Engineer: The target is a bacterial polymerase nucleotidyl transferase domain-containing protein.

Target sequence: MSRQQQMRLQIAAAAARLMAQDGIDDFALAKRKAARQLGVGATQALPGNDEIEEQLRAYQGLYQAQEQRERLRDLRMQAVTMMKEIGAYRPYLTGQVLSGIAGRYGDIDLQVFTDDAKSLELLFLNSGIGYSVTEQRRWIGGEARSITVLSVDWMGTRANISILGAKHERAALKNSASGRVMERAALPAVELLVASGE

Starting nanobody, numbered sequentially: QVQLQESGGGLVQAGGSLRLSCAASGRIDDDDDVAWFRQTPGKEREFVAAILPGDWRRLYADSVKGRLTISRGNAKNTVSLQMNVLKPDDTAVYYCAAFRDNSLTDLEYWGQGTQVTVSS

Here is the predicted structure of the unmutated complex.
């Protein structure tokens, strides 16, 4: 690759970075600004718009995928902290933060199997953590049941805690083992997931 | 109470293979999380691989992906770690650990470790 071609690639990459980070929509403006920042002379051949577009696609693909992996890891680490705080209730992580499949990650979904939902509510109340309570119908073991869901703004992230009766813990595990997607993970498994970097 | 014992360590040339095994004196089955960790002198233990309950997932550290395979062993109370294309950087004491979520406390069991040495 010639020195001229190398400089053209550097200008294209800098222009792409300006477009992605600074919101510049104009290819001509972006390439001129990039060339100025790189200090190139007036005789330097500037990259074409297609060369800048190629660099922009590469830049966005790399940084968007990395940002998503970092956010997922942060959410999983927050989930570990949350699960430790309510460890007496043996919580399970589920949903998108567990699976990592759905691209955009928001709420942390937890399941708790207890007949004493009020003690968990008191834990949040006594800790000064705001929560709201709803009832939802869910399919558990082939039957629709009314369950309590606590929605908690916790450590800067929304957590949704589904409270199911203690007797359903083993049934839910068997359904997960059947290969239909209702994955869940207890604290040790979530800690291993974080340790693995996945 | 569960006791874990690692075996299969030893000296191997770079590019070679070893198969580590972890055997339990008590219950270690499909319901337990089982993991391998390793430690070099002067460093903290680091995660290597894990197999989750029901073989739901096999997890690997980035440094070993594609070279190591965790599986249930031939005996019912064993977990194996197949180690291929070994590098000098894989030299460490390898520990087997089992984890069980318990209603009163998390239970955590560790083996004594087995030395793996990879010469160049």
């Amino acid at each position: 690759m010639s020195r001229q071609q190398q400089m053209r690639l550097q200008i294209a990459a800098a222009a792409a970075r300006l477009m992605a980070q600074d919101g510049i929509d104009d290819f001509a403006l972006a390439k001129r600004k990039a060339a100025r920042q790189l200090g190139v002379g007036a005789t330097q051949a500037l990259p074409g718009n297609d060369e800048i577009e190629e660099q922009l696609r590469a830049y966005q693909g790399l940084y968007q995928a990395q940002e998503q992996r970092e956010r997922l890891r942060d959410l999983r680490m927050q989930a570990v902290t949350m699960m430790k705080e309510i460890g007496a209730y043996r919580p399970y992580l589920t949903g998108q933060v567990l699976s990592g499949i759905a691209g955009r990650y928001g709420d942390i979904d937890l399941q708790v199997f207890t007949d004493d939902a009020k003690s968990l509510e008191l834990l949040f109340l006594n800790s000064g953590i705001g929560y709201s309570v709803t009832e939802q119908r869910r399919w558990i073991g082939g039957e629709a049941r009314s369950i309590t869901v606590l929605s908690v703004d916790w450590m800067g992230t929304r957590a949704n805690i589904s409270i199911l009766g203690a007797k359903h813990e083993r049934a839910a595990l068997k359904n997960s083992a059947s290969g239909r997607v209702m994955e869940r993970a207890a604290l040790p498994a979530v800690e291993l997931l974080v340790a693995s970097g996945e | 109470q569960v006791q874990l014992q690692e075996s299969g360590g030893g000296l191997v040339q770079a590019g070679g293979s070893l198969r580590l095994s972890c055997a339990a004196s008590g219950r270690i089955d499909d319901d337990d999380d089982v993991a391998w960790f390793r430690q070099t002198p002067g460093k903290e233990r680091e995660f290597v691989a894990a197999i989750l309950p029901g073989d739901w997932r096999r997890l690997y550290a980035d440094s070993v992906k594609g070279r190591l395979t965790i599986s249930r062993g031939n005996a019912k109370n064993t977990v194996s770690l197949q180690m291929n294309v070994l590098k000098p950087d894989d030299t460490a004491v390898y520990y087997c650990a089992a984890f069980r979520d318990n209603s009163l406390t998390d239970l955590e069991y560790w083996g004594q470790g087995t030395q793996v040495t990879v010469s160049s």

Analyst: All structures and binding effects here come from computation rather than measurement.

Engineer: What does A50P+L59W do to the nanobody?

Analyst: It is predicted to be damaging. In CDR2, A50 touches target L192, and L59 rests against target L192, L193 and S196. The mutant has no reliable placement. Proline may strain the backbone, or tryptophan may crowd that helix.

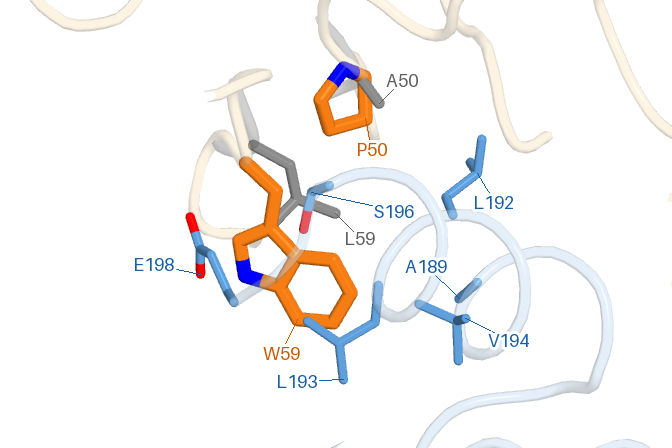
A50P+L59W on the earlier pose near target L192, L193 and S196, with old side chains gray, new ones orange and target residues blue. Dashes in these pictures mark polar contacts in a single prediction; the text follows the consensus of the predictions, so the two can differ.

Engineer: And N102L+D106Y, in CDR3?

Analyst: It ranks lower. N102 has a backbone hydrogen bond with target R90, while D106 has no lasting partner. The mutant's pose is uncertain, so its contacts offer no explanation.

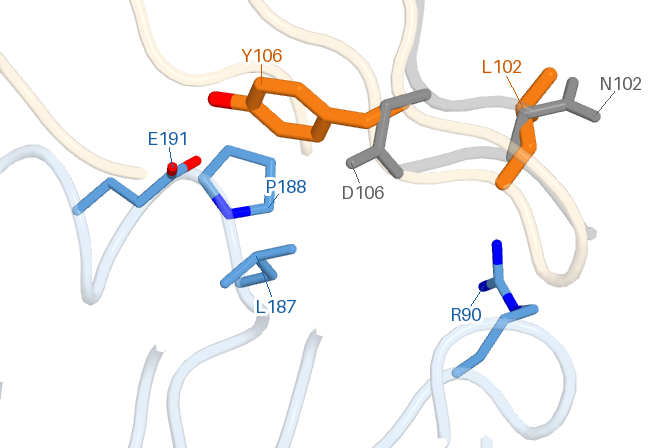
N102L+D106Y on the earlier pose, with target R90, L187, P188 and E191.

Engineer: What about D33I+N102L?

Analyst: It outperforms the start in silico by a wide margin and becomes the working design. In CDR1, I33 keeps the aspartate's contacts with target A189 and L192 and adds P188. L102 trades the R90 bond for packing against target L173. The pose moves, and binder A50 and F99 lose their contacts. Removing a charge from a nonpolar patch plausibly helps, though neither substitution is isolated.

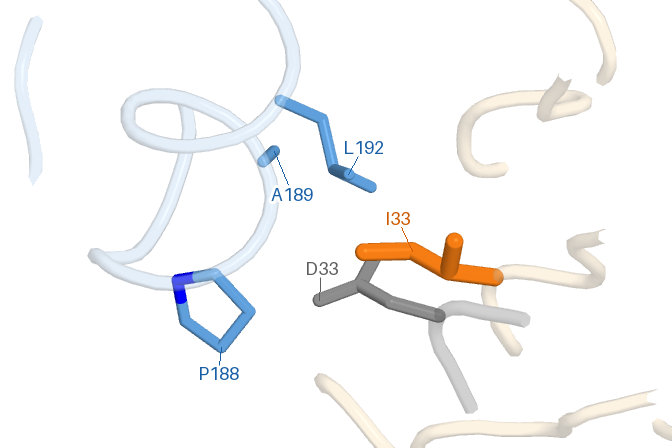
D33I beside target P188, A189 and L192.

Engineer: From there, I33L+R57W?

Analyst: The modelled interaction gets much weaker, with no dependable pose. CDR2's R57, although near the positive target R76, forms a salt bridge with target E198 and a hydrogen bond to the target's S99 backbone. Tryptophan cannot supply that charge, and leucine may fit around target P188 differently from isoleucine.

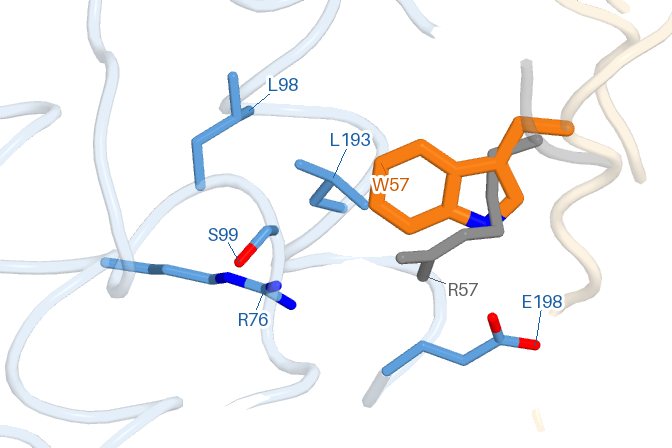
R57W on the earlier pose, with target R76, S99 and E198.

Engineer: How does D31Y+S103N fare?

Analyst: It underperforms in silico. CDR1's D31 grazes target L173, and Y31 finds no stable partner. In CDR3, S103 only brushes target R90, whereas N103 makes a backbone hydrogen bond with it and meets target Y92. Those added contacts don't explain the decline.

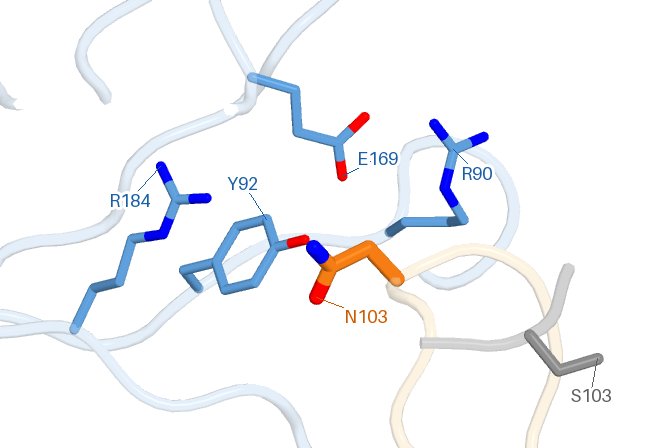
S103N with target R90 and Y92, the old binder overlaid on the new pose.

Engineer: What happens with D31E+L59I?

Analyst: It is predicted to destabilize the complex severely, and its placement is unresolved. E31 keeps the charge at a peripheral position. L59 nestles among target L192, L193, S196 and E198, so I suspect isoleucine's earlier branching fits poorly there.

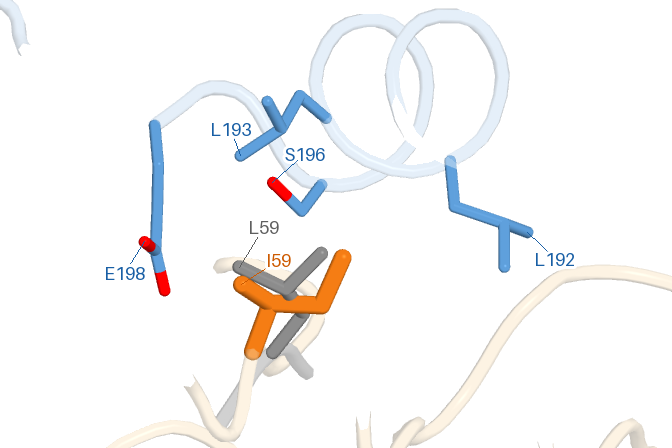
L59I beside target L192, L193, S196 and E198.

Engineer: And R58E+L59I?

Analyst: That ranks far lower, again without a trustworthy pose. CDR2's R58 lightly touches target E198, which a glutamate could repel. The shared L59I adds to the suspicion that shape matters at 59.

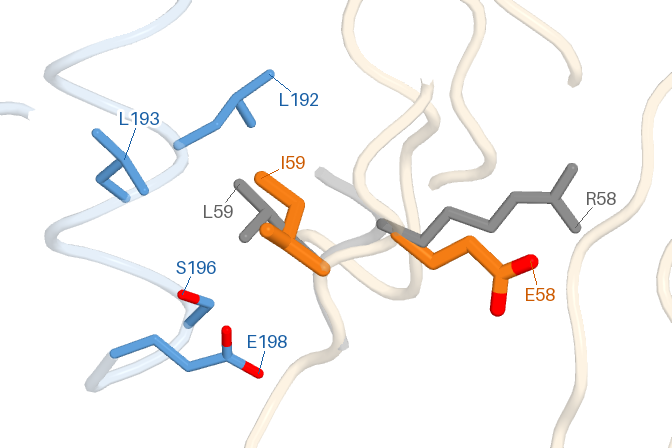
R58E+L59I on the earlier pose, with target L192, L193, S196 and E198.

Engineer: What about D31L+L52S?

Analyst: It is predicted to be highly damaging. D31 has little contact to lose, but CDR2's L52 lies against target A189 and L193. A small, polar serine would probably leave them poorly covered, though the mutant's pose is too uncertain to show it.

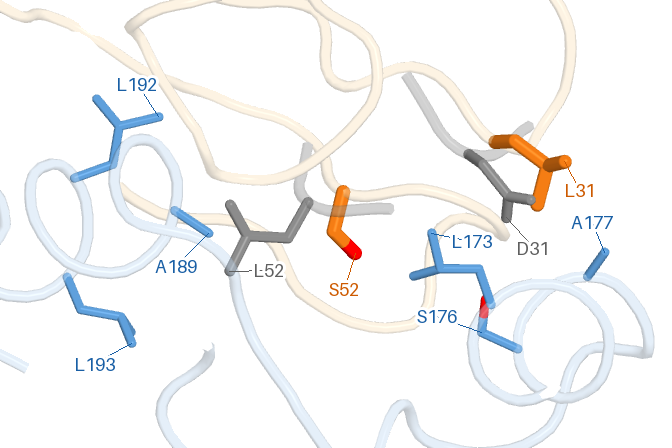
D31L+L52S on the earlier pose, with target L173, A189 and L193.

Engineer: What does R58L+L59K give?

Analyst: A much weaker modelled interaction and no settled pose. L58 removes a positive charge near target E198. Lysine at 59 might restore one, but would put it against target L192 and L193, where burying charge is likely costly.

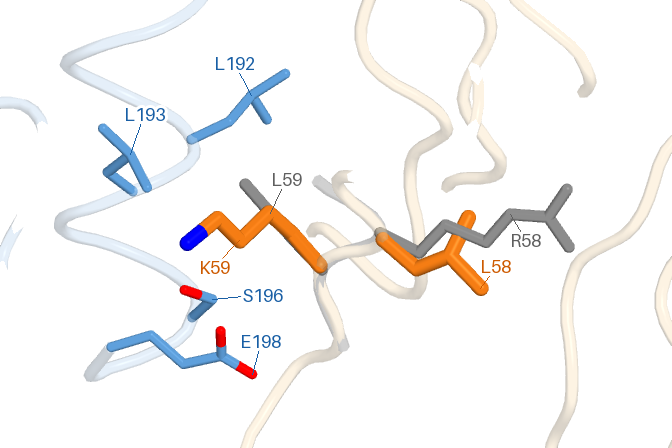
R58L+L59K on the earlier pose, with target L192, L193, S196 and E198.

Engineer: How about D31Y+W56V?

Analyst: It ranks lower. Y31 now reaches target L173, K174 and A177. In CDR2, W56 covers target L98, V181 and M182, while V56 meets R180 and M182. Binder L52 also moves from target A189 to M182. Losing the broad aromatic surface may hurt, but both D31Y mutants fall behind, so the tyrosine could contribute.

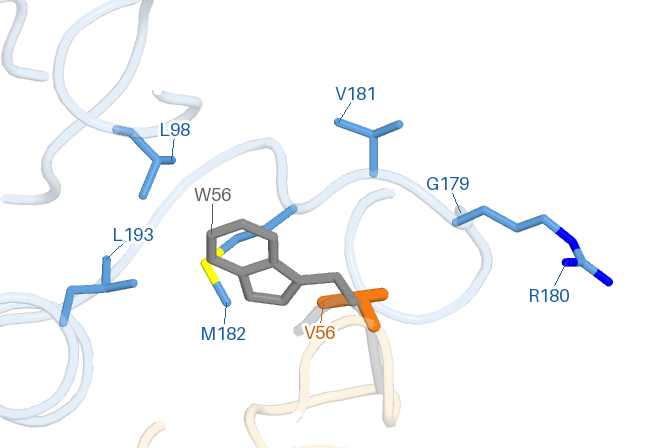
W56V with target L98, R180, V181 and M182.

Engineer: And L52M+L104Y?

Analyst: The pair is predicted to be tolerated, ranking about level, and isn't carried forward. M52 retains target A189 but loses L193. In CDR3, L104 leans on target R90; Y104 adds P91, Y92, A186 and L187, with a hydrogen bond to the P91 backbone. Binder I33 loses target P188, so gains and losses may cancel.

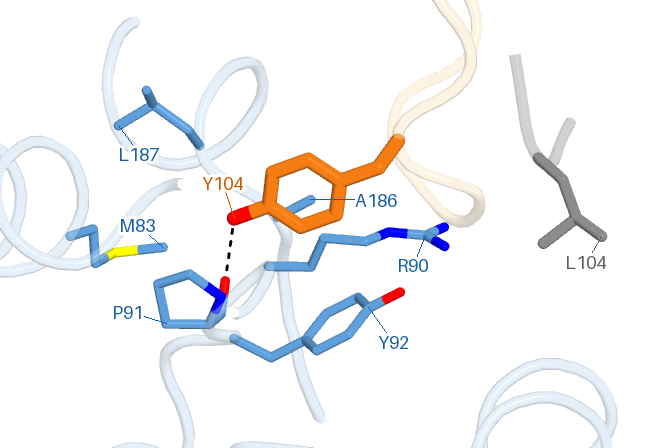
L104Y with target R90, P91, Y92, A186 and L187, the old binder overlaid on the new pose.

Engineer: What about L52Y+L59M?

Analyst: It underperforms badly in silico, with no clear placement. Both leucines sit against the helix carrying target L193. Tyrosine may be too bulky, or flexible methionine may not reproduce L59's fit.

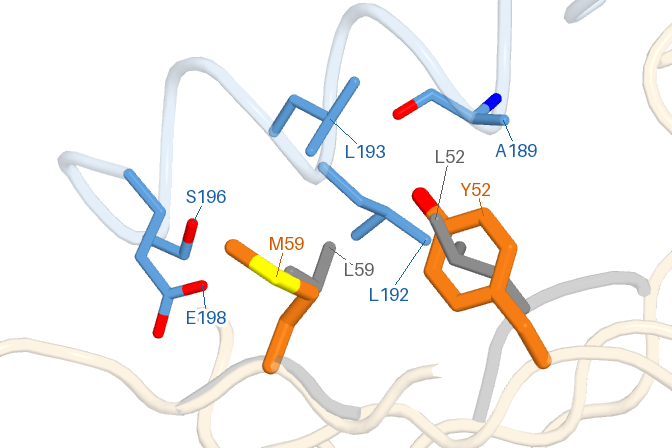
L52Y+L59M on the earlier pose, with target A189, L192, L193 and S196.

Engineer: And L59N+L104D?

Analyst: It is predicted to be strongly destabilizing. Aspartate could in principle pair with target R90, which L104 touches, but no credible pose emerges. Asparagine would be a polar substitute against target L192 and L193, a plausible cost.

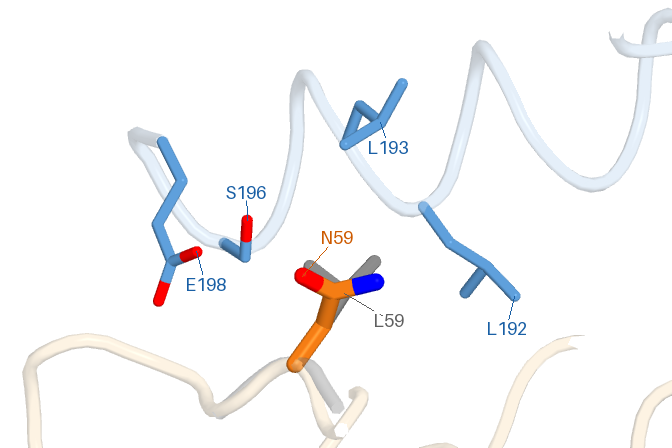
L59N on the earlier pose, with target L192, L193, S196 and E198.

Engineer: What does F99I+T105D do?

Analyst: It is predicted to be advantageous and becomes the working design. Neither CDR3 position had a persistent contact. Now I99 meets target P188, and D105 forms a salt bridge with target K84, despite the nearby negative E191. As the pose shifts, binder D101 pairs with target R90, and binder S103 touches target L187 and hydrogen-bonds to E191. The gain may come from reseating the loop, with the credit undivided.

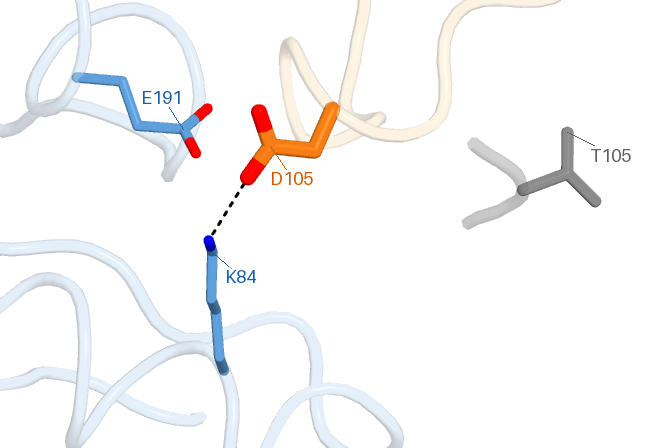
T105D with target K84 and E191, the old binder overlaid on the new pose.

Engineer: On that design, S103G+D106Y?

Analyst: The modelled interaction gets weaker. G103 exchanges serine's contacts with target L187 and E191 for a backbone hydrogen bond with R90. Y106 gains target A186 and P188. The pose changes, separating binder L104 from target E191 and binder K65 from the target's S196 backbone. Those losses may outweigh the new packing.

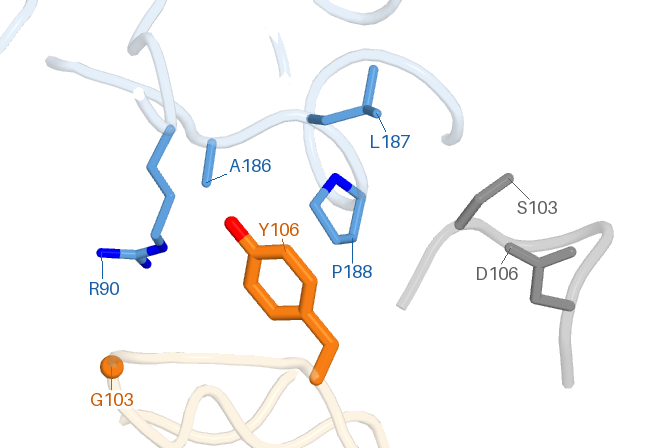
S103G+D106Y with target R90, A186, L187 and P188, the old binder overlaid on the new pose.

Engineer: And D101T+D106Y?

Analyst: It ranks about the same, so the working design stays. T101 gives up the salt bridge with target R90 and touches A186 and P188. Y106, where aspartate had no steady partner, covers target R90 and A186 through P188. Binder S103 and K65 lose their hydrogen bonds. Packing seems to compensate for the lost polar contacts.

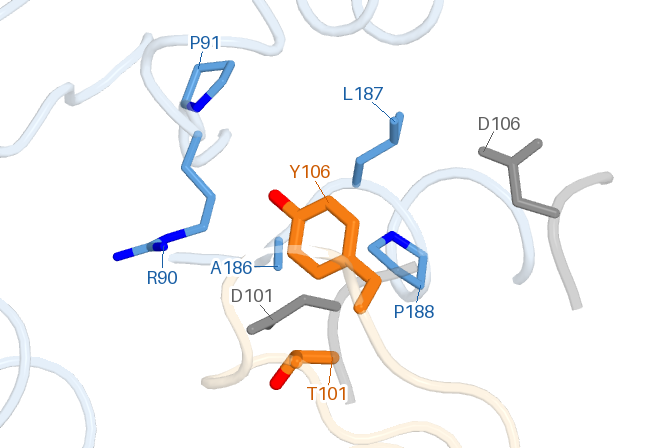
D101T+D106Y with target R90, A186, L187 and P188, the old binder overlaid on the new pose.

Engineer: What about R57L+S103H?

Analyst: It is predicted to destabilize the complex greatly. L57 loses the salt bridge with target E198 and only skims M182 and L193. H103 leaves target L187 and E191 for E169. The binder shifts: its L52 and W56 gain contacts within target G179 to M182, but its D101 loses R90 and its L104 loses E191. Disrupting polar anchors in both loops is a likely cause.

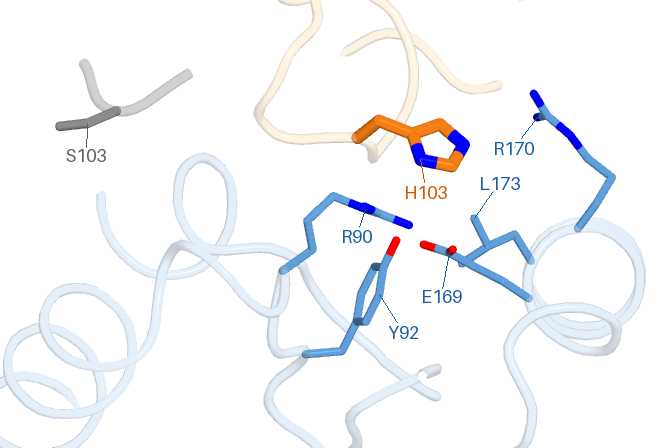
S103H with target R90, E169 and R170, the old binder overlaid on the new pose.

Engineer: Which design is best overall?

Analyst: The one carrying D33I+F99I+N102L+T105D. It ranks far higher than the start, with a confidently predicted interface.

Final sequence: QVQLQESGGGLVQAGGSLRLSCAASGRIDDDDIVAWFRQTPGKEREFVAAILPGDWRRLYADSVKGRLTISRGNAKNTVSLQMNVLKPDDTAVYYCAAIRDLSLDDLEYWGQGTQVTVSS

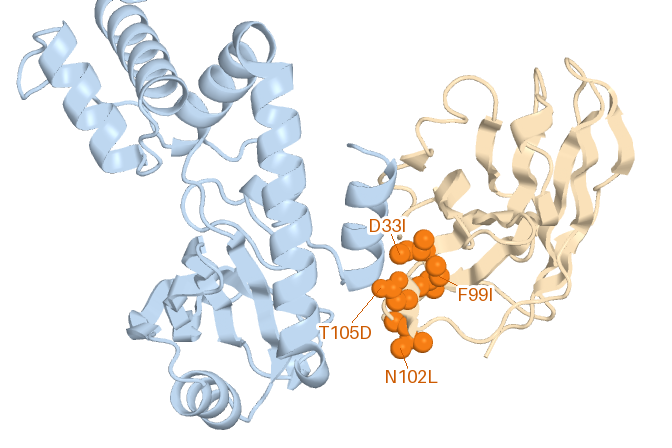
The whole final complex, with the target pale blue, the binder pale orange and side chains that differ from the start as orange spheres.

Engineer: What does this target want from a binder?

Analyst: The predictions favor nonpolar side chains over the target helix around P188, A189, L192 and L193. Binder I33, L52, L59, I99, L104 and framework F47 provide that cover, while W56 rests on target L98.

Around that core, they favor complementary charges: binder R57 with target E198, D105 with K84, and D101 with R90, although packing may stand in for the last. A small hydrogen-bond donor at binder 103 appears to suit target E191.

They argue against replacing binder L59 or R57, or putting serine or tyrosine at 52, with the caveat that each such substitution came with a second one. Extra tyrosine contacts at binder 31, 104 or 106 bring no predicted gain in these combinations, so new packing is best judged alongside the contacts it displaces.